User: The target is the ribonuclease P protein component from a Clostridiales bacterium.

Target sequence: MRWPFLSSNPFHQTLSGGKWLDKKHRLRKNRDFQYTYKKGRSLGHPLLVIVFRKTRRPETRVGFSINRKFGKAVERNRIKRQLRAITGSRIRQIKQGFDIIFVVRRKAKEASYQDLDIAVYHLLKRGRLLGGREE

Starting nanobody, numbered sequentially along the chain: DVQLVESGGGLVQPGGSLRLSCAASGFTSNQLVSGWFRQAPGKEREFIGTIDGRTGEPWYAVSEKGRFTISRDNSKNTLYLQMNSLRPEDTAVYYCARLTYDPGRGVEEYWGQGTLVTVSS

A model of the two together, with the target as the first chain:
């Protein structure tokens, strides 16, 4: 009800409608980010870069990398929340057993939530990280 | 300290080919991805494609439709863009970019200053 505002207001729990990214699906330790950067594959997109590697863990973990030069803290927090919502709503579609990092590019400042969601989907598909059958 | 320098731009006739180079120097950080962008006069910067820093696997924006090839020579720390079947609408300043990681600084994005490609008779 009442969202005549920007579509970029998904941070209200009642507005997101989707699942938050559960703790077990969050990549948090600096060591794990470093290892993923060193050993993973990378695919580029105008808005994001995905870096990913197969692990022996049962769950996929997702992390986000946003450079301080991206923008002010408010802007960085906004896009991080948007990406958490997008990946949280898609976590069941993602193959399990991976560590995944989305690196946010400067162009993403101008992107809508829908643009980010499309970018995430395309990168997951190109990386063969979608777990669903497609035909 | 760190620098990306594009070269190889110039004037070329429609239907022709051109190879751009992007020489990287001063980088000590791991390369995550490198890529090519372009900006035509009066337009926003457009994504062309990337190459995975570890594997060398390329990825291209759909709009390029096989006319452009990204490659690299790690021994020269140089990224290439081979452009074939050039058209007047390919006239633009071409930029290379690199995304790196550094444990102390995190992930950084670097850009070159660009090289001009003009496709005209």
């Amino acid at each position: 009800m009442r969202w005549p505002f920007l579509s970029s207001n998904p941070f209200h729990q009642t507005l997101s409608g989707g699942k938050w990214l559960d703790k077990k699906h969050r990549l948090r330790k600096n060591r794990d980010f470093q290892y993923t950067y060193k050993k993973g594959r990378s695919l580029g997109h105008p808005l994001l870069v995905i870096v990913f590697r197969k692990t022996r863990r049962p769950e996929t973990r997702v992390g986000f990398s946003i450079n301080r030069k991206f923008g002010k803290a408010v802007e960085r927090n906004r896009i991080k929340r948007q990406l958490r919502a997008i990946t949280g709503s898609r976590i069941r579609q993602i193959k399990q057993g991976f560590d995944i990092i989305f690196v946010v590019r400067r162009k993403a400042k101008e992107a809508s939530y829908q643009d980010l969601d499309i970018a995430v989907y395309h990168l997951l598909k190109r990386g063969r990280l979608l777990g669903g059958r497609e035909e | 300290d760190v620098q990306l320098v594009e070269s190889g731009g110039g004037l070329v006739q429609p239907g022709g080919s051109l190879r751009l180079s992007c020489a990287a120097s001063g980088f000590t950080s791991n390369q995550l991805v490198s890529g090519w962008f372009r900006q035509a006069p009066g337009k926003e910067r457009e994504f062309i494609g990337t190459i995975d820093g570890r594997t060398g696997e390329p990825w291209y924006a759909v709009s390029e439709k096989g006319r452009f090839t990204i490659s690299r020579d790690n021994s020269k720390n140089t990224l290439y863009l081979q452009m074939n079947s050039l058209r007047p609408e390919d006239t633009a300043v071409y930029y290379c970019a690199r995304l790196t990681y550094d444990p102390g600084r995190g992930v950084e994005e670097y850009w070159g200053q660009g090289t001009l490609v003009t496709v005209s008779s």

All structures and binding effects here are predicted by computation, not measured in a laboratory.

What does R54I do in the binder's CDR2?

Advisor: Predicted binding is reduced. R54 rests against target K39 and hydrogen bonds to the backbone of target G40. Isoleucine's side chain cannot make that bond, which may explain the loss, although this design has no reliable pose. The starting design remains the incumbent.

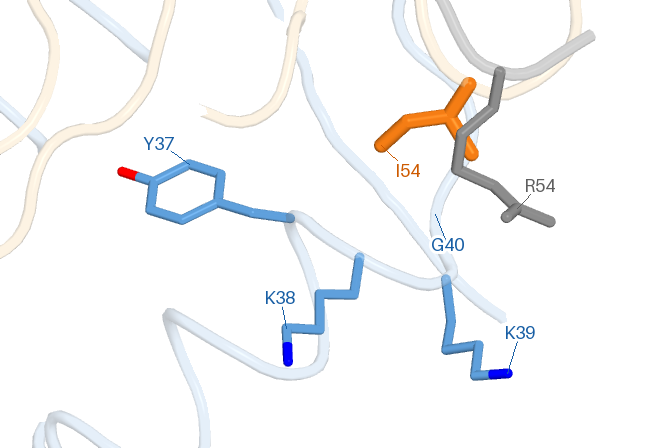
R54I overlaid on the earlier pose, with the old side chain gray, the new one orange, and target Y37, K38, K39 and G40 blue. These views use one predicted model apiece and draw its polar contacts as dashes; the text follows the consensus of the predictions, so the two can differ.

User: What about E109A in CDR3?

Advisor: The modelled interaction gets weaker, so E109 stays. The glutamate forms a salt bridge with target R105. The alanine design cannot be placed with confidence, but losing that charge pair is the likely cost.

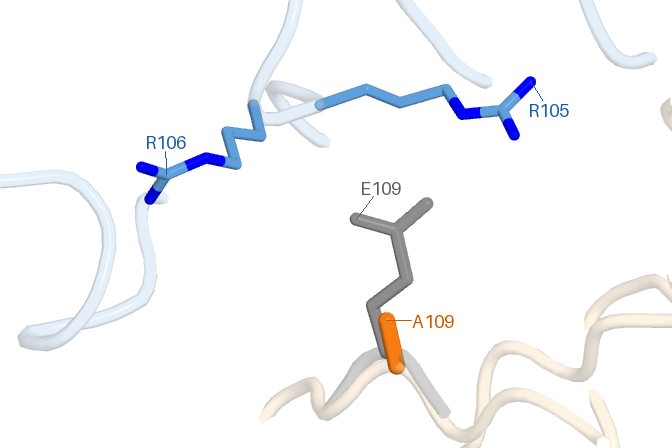
E109A beside target R105 and R106.

User: How does R54K fare?

Advisor: Predicted affinity increases, and this design becomes the incumbent. Lysine keeps the contact with target K39, adds K38, and hydrogen bonds to the backbone of Y37 instead of G40. Binder D52 meanwhile loses touch with target R41. A slender, flexible donor may fit this stretch of backbone more easily than arginine's broad tip.

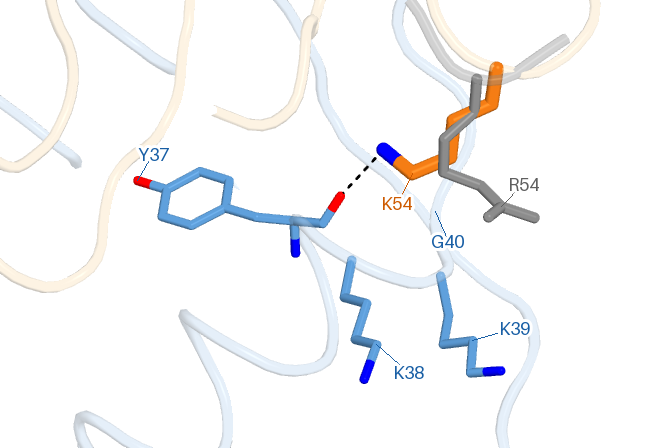
R54K with target Y37, K38, K39 and G40.

User: And D52E, in the same loop?

Advisor: This change is computed to be favorable and joins K54 in the incumbent. Both acids touch target S42 and hydrogen bond to its backbone, but glutamate also lies against target R41 and forms a salt bridge with it. The extra methylene probably supplies the reach. The gain comes despite binder K54 losing its packing against target K38, and binder E44 sitting near the like-charged target E110.

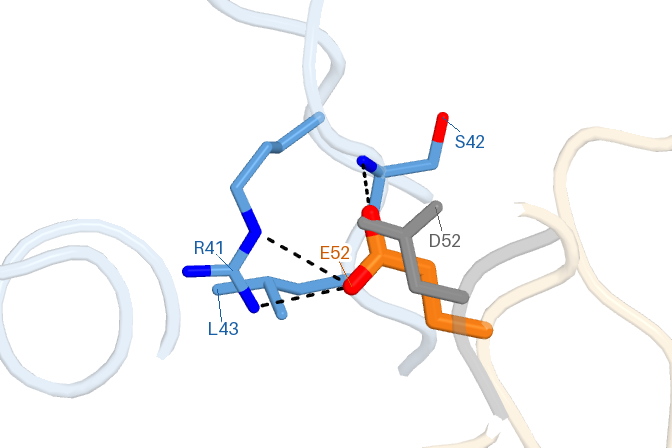
D52E alongside target R41, S42 and L43.

User: What happens with L32S in CDR1?

Advisor: Predicted affinity decreases sharply, and leucine is retained. L32 leans on the ring of target Y37. No dependable pose emerges with serine, which is plausibly too small and polar to replace that hydrophobic contact.

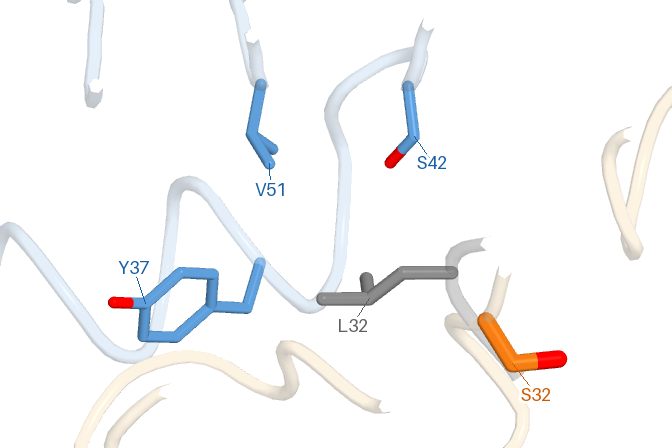
L32S overlaid on the earlier pose, near target Y37, S42 and V51.

User: How does L99F in CDR3 compare?

Advisor: It is predicted to be harmful and is set aside. Leucine contacts V49 and V103 on the target's strands, whereas phenylalanine contacts V49 and R105. Binder L32 gains a backbone hydrogen bond to target S42, but the ring at 99 may be too bulky to sit comfortably.

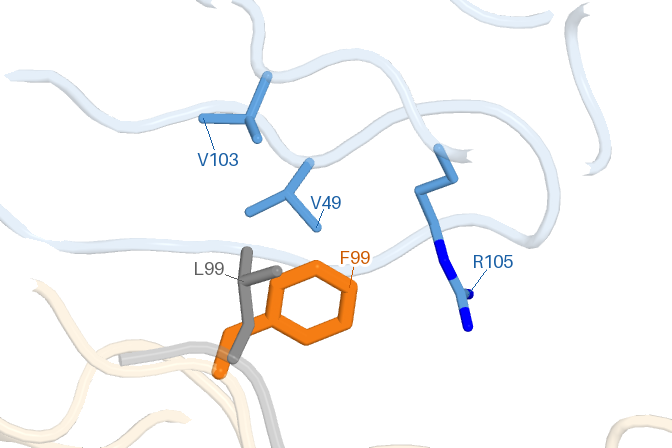
L99F with target V49, V103 and R105.

User: What does E52S do?

Advisor: Predicted binding is reduced, so E52 stays. Serine preserves the hydrogen bond to the backbone of target S42 but gives up the R41 salt bridge and the packing against both residues. That backbone bond seems to be only part of glutamate's contribution.

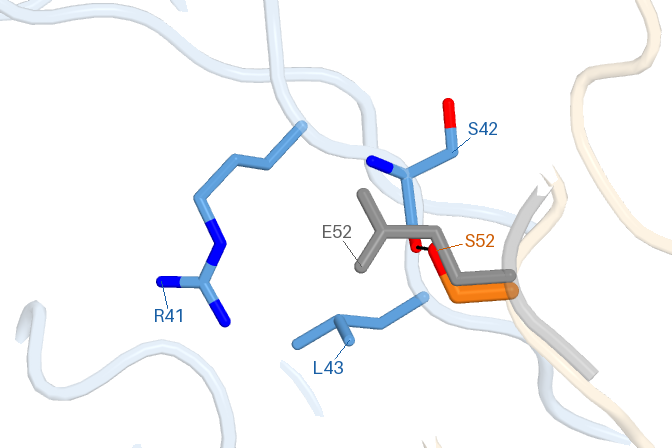
E52S next to target R41, S42 and L43.

User: And T50I in CDR2?

Advisor: The modelled interaction gets much weaker, and the incumbent stands. T50 sits against target G44, where the absence of a side chain lets the binder approach the backbone closely. The larger, nonpolar isoleucine may not fit there, though without a trustworthy pose this is conjecture.

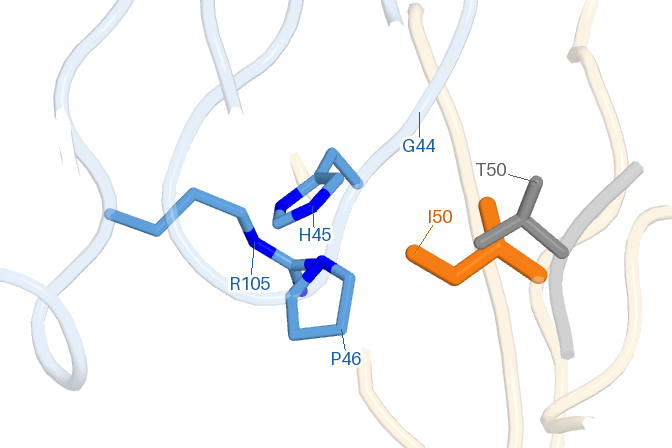
T50I among target G44, H45, P46 and R105.

User: What comes of K54W?

Advisor: It is computed to be strongly unfavorable and is dropped. In the incumbent, lysine hydrogen bonds to the target backbone at K38 and G40. The tryptophan design's placement is uncertain, but a rigid, bulky ring seems unlikely to reproduce those bonds.

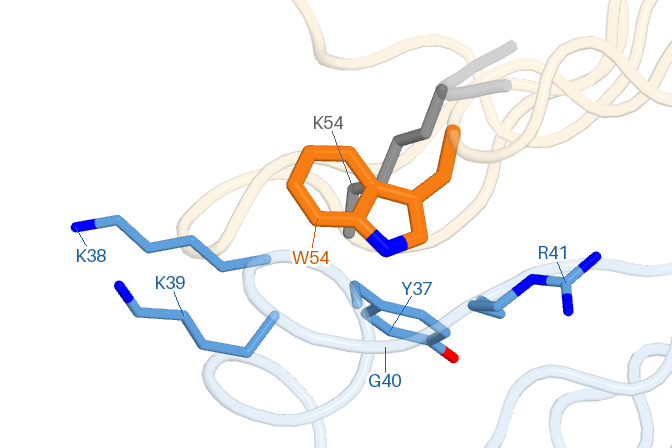
K54W overlaid on the earlier pose, with target Y37 through R41.

User: What about K54R, now that E52 is present?

Advisor: Predicted affinity decreases, so lysine remains. Arginine keeps the bond to the backbone of target G40 but loses the one to K38. Both residues are positive, which suggests that the shape of the donor matters beyond its charge.

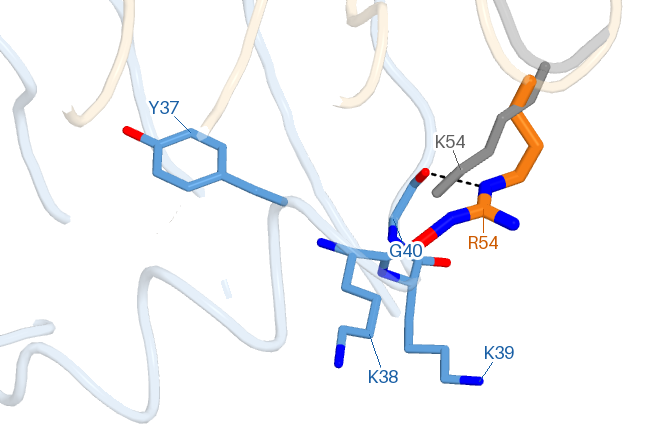
K54R beside target Y37, K38, K39 and G40.

User: How does L99V fare?

Advisor: Predicted binding is greatly improved, and V99 joins E52 and K54 in the incumbent. Valine still touches target V49 and trades V103 for R105. Elsewhere, binder V33 now meets target G44, binder F37 meets target P46, and binder V107 meets target S65. Binder E44 also no longer sits close to target E110. Since phenylalanine makes the same local trade without benefit, the gain probably comes from a compact side chain letting the surrounding surfaces settle together.

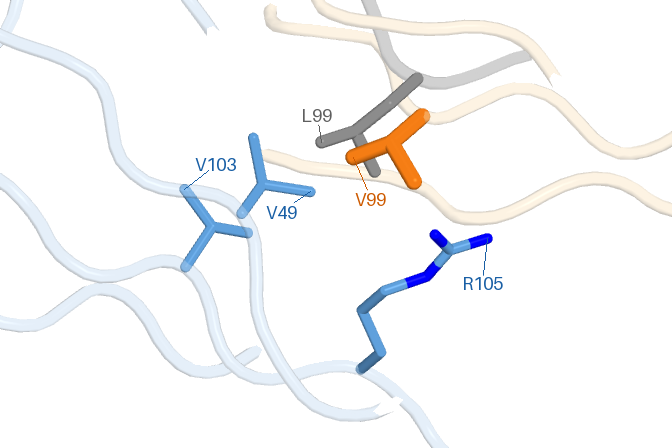
L99V near target V49, V103 and R105.

User: What is the effect of E52N?

Advisor: The modelled interaction gets far weaker, and glutamate is kept. Like serine, asparagine holds only the bond to the backbone of target S42, losing the packing and the R41 salt bridge. Binder V33 also parts from target G44, and binder V99 from target R105. Together, the variants suggest that this position needs both negative charge and reach.

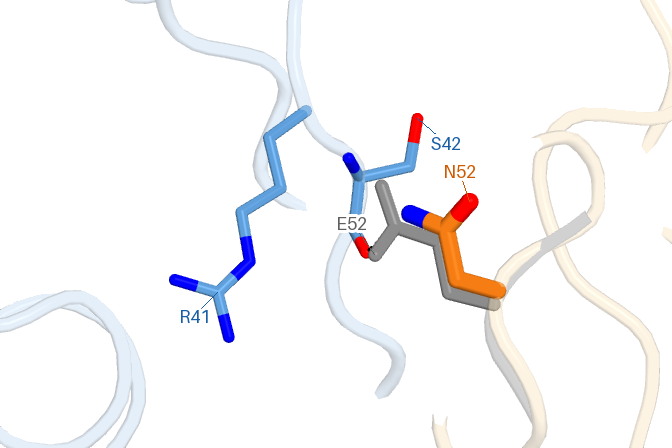
E52N with target R41 and S42.

User: And V99N?

Advisor: This change is predicted to be harmful, so valine stays. Asparagine still touches target V49 and replaces packing against target R105 with a hydrogen bond. However, binder F37 and V107 lose their respective contacts with target P46 and S65. The new bond apparently does not repay the looser fit.

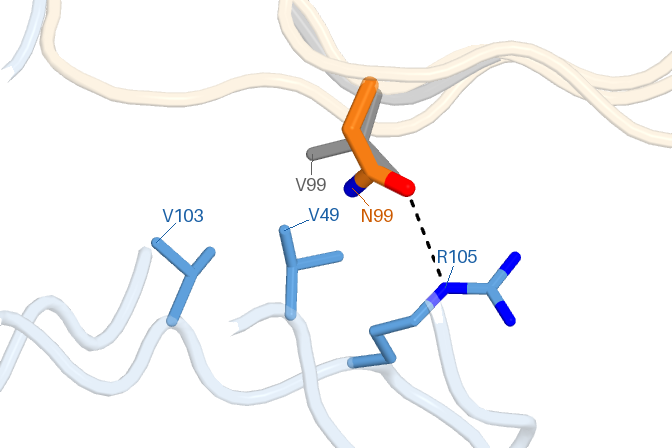
V99N alongside target V49, V103 and R105.

User: What does N30F do in CDR1?

Advisor: Predicted binding is essentially unchanged, and the incumbent keeps N30. Asparagine has no lasting target contact, and phenylalanine only grazes target Y37. Binder K54 shifts a hydrogen bond from the backbone of target Y37 to that of K39, with no evident net effect.

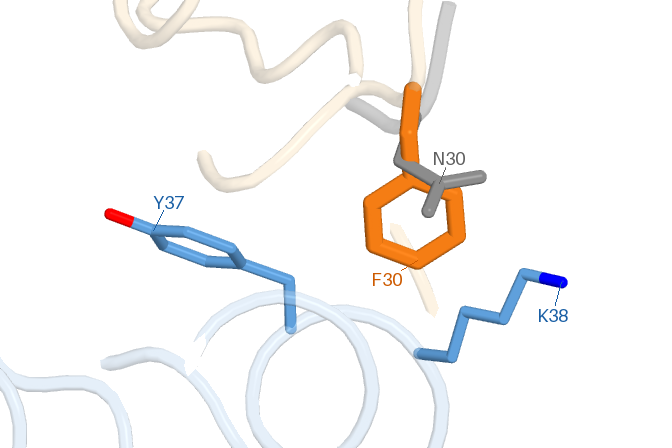
N30F with target Y37 and K38.

User: How about Y101L in CDR3?

Advisor: Predicted affinity decreases, so tyrosine is retained. Y101 lies against target Q34 and Y37, while leucine reaches only Y37. Binder V107 also loses target S65. The longer aromatic side chain probably covers this face of the helix better.

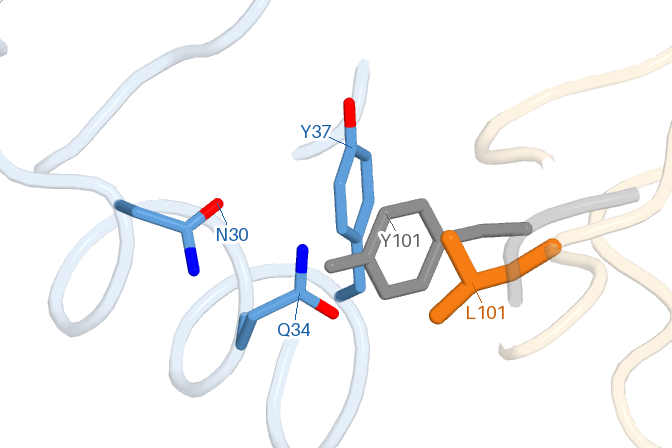
Y101L near target N30, Q34 and Y37.

User: What happens with N30S in the binder?

Advisor: It is predicted to be harmless but brings no clear gain, so the incumbent stands. Neither asparagine nor serine keeps a stable contact with the target, consistent with a position at the edge of the interface.

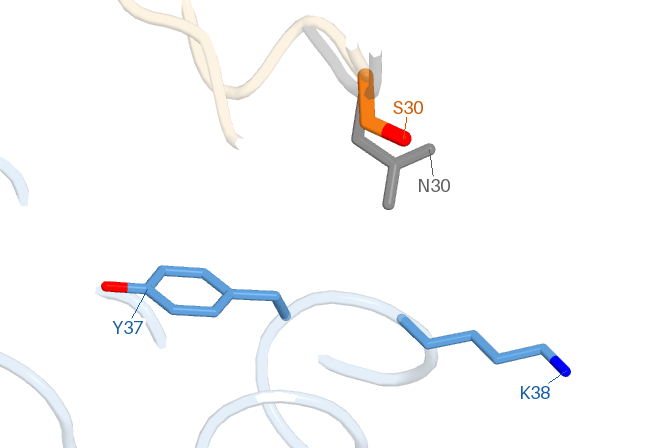
N30S shown with target Y37 and K38.

User: And L32H?

Advisor: Predicted binding is greatly reduced, and L32 stays. In the incumbent, leucine nestles against target Y37 and V51, whereas histidine merely brushes S42. Binder E52 gains a hydrogen bond to target S42 and binder Y101 picks up target V51, but binder V33, F37 and V107 lose target G44, P46 and S65, respectively. As with serine, a more polar residue seems ill suited to this hydrophobic patch.

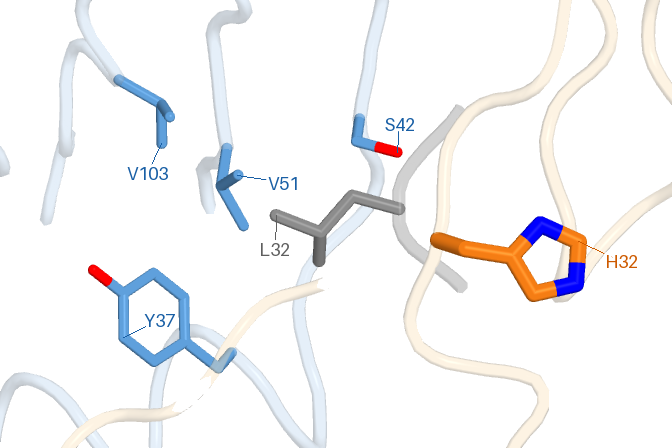
L32H among target Y37, S42, V51 and V103.

User: How does V99T compare?

Advisor: It is computed to be highly unfavorable and is not kept. Threonine has nearly valine's shape, yet only skims target V49 and R105, where valine packs. Binder F37, V107 and E109 lose their packing against target P46, S65 and R105, respectively, although binder E44 gains a salt bridge to target K107. Putting a hydroxyl in place of a methyl probably carries a cost in this nonpolar contact. The contacts do not clearly explain why threonine fares worse than asparagine.

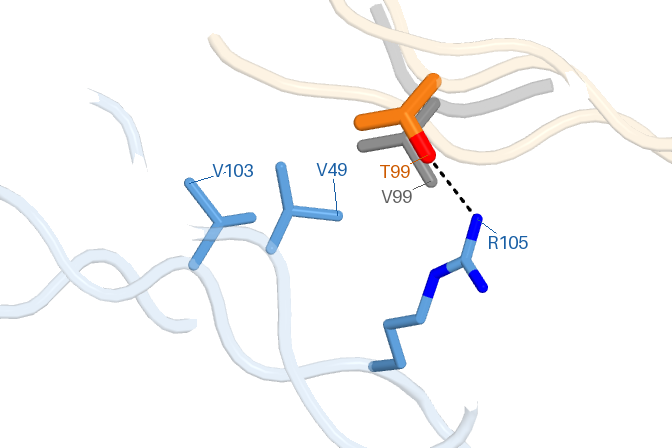
V99T beside target V49, V103 and R105.

User: Which design is best overall, and what does this target want from a binder?

Advisor: The best carries D52E, R54K and L99V, and its predicted binding is greatly improved over the start.

Its sequence: DVQLVESGGGLVQPGGSLRLSCAASGFTSNQLVSGWFRQAPGKEREFIGTIEGKTGEPWYAVSEKGRFTISRDNSKNTLYLQMNSLRPEDTAVYYCARVTYDPGRGVEEYWGQGTLVTVSS

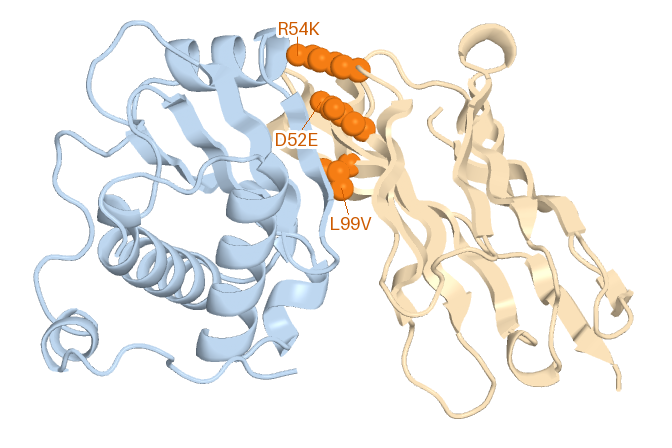
The whole final complex, with the target pale blue, the binder pale orange, and the side chains from D52E, R54K and L99V as orange spheres.

The predictions favor a close-fitting hydrophobic center flanked by polar contacts. In the binder, that means leucine at 32 against target Y37 and V51, compact valine at 99 against target V49 and R105, tyrosine at 101 across target Q34 and Y37, and threonine at 50 against target G44.

Around that center, they favor glutamates at binder positions 52 and 109, paired with target R41 and R105, and a flexible lysine at 54 that donates hydrogen bonds to the target backbone from Y37 to G40. Binder position 30 tolerates both a small and a large replacement.

The predictions argue against polar replacements at 32 or 99, extra bulk at 50 or 99, a branched or broader side chain at 54, leucine in place of the ring at 101, and removal of the negative charge at 52 or 109.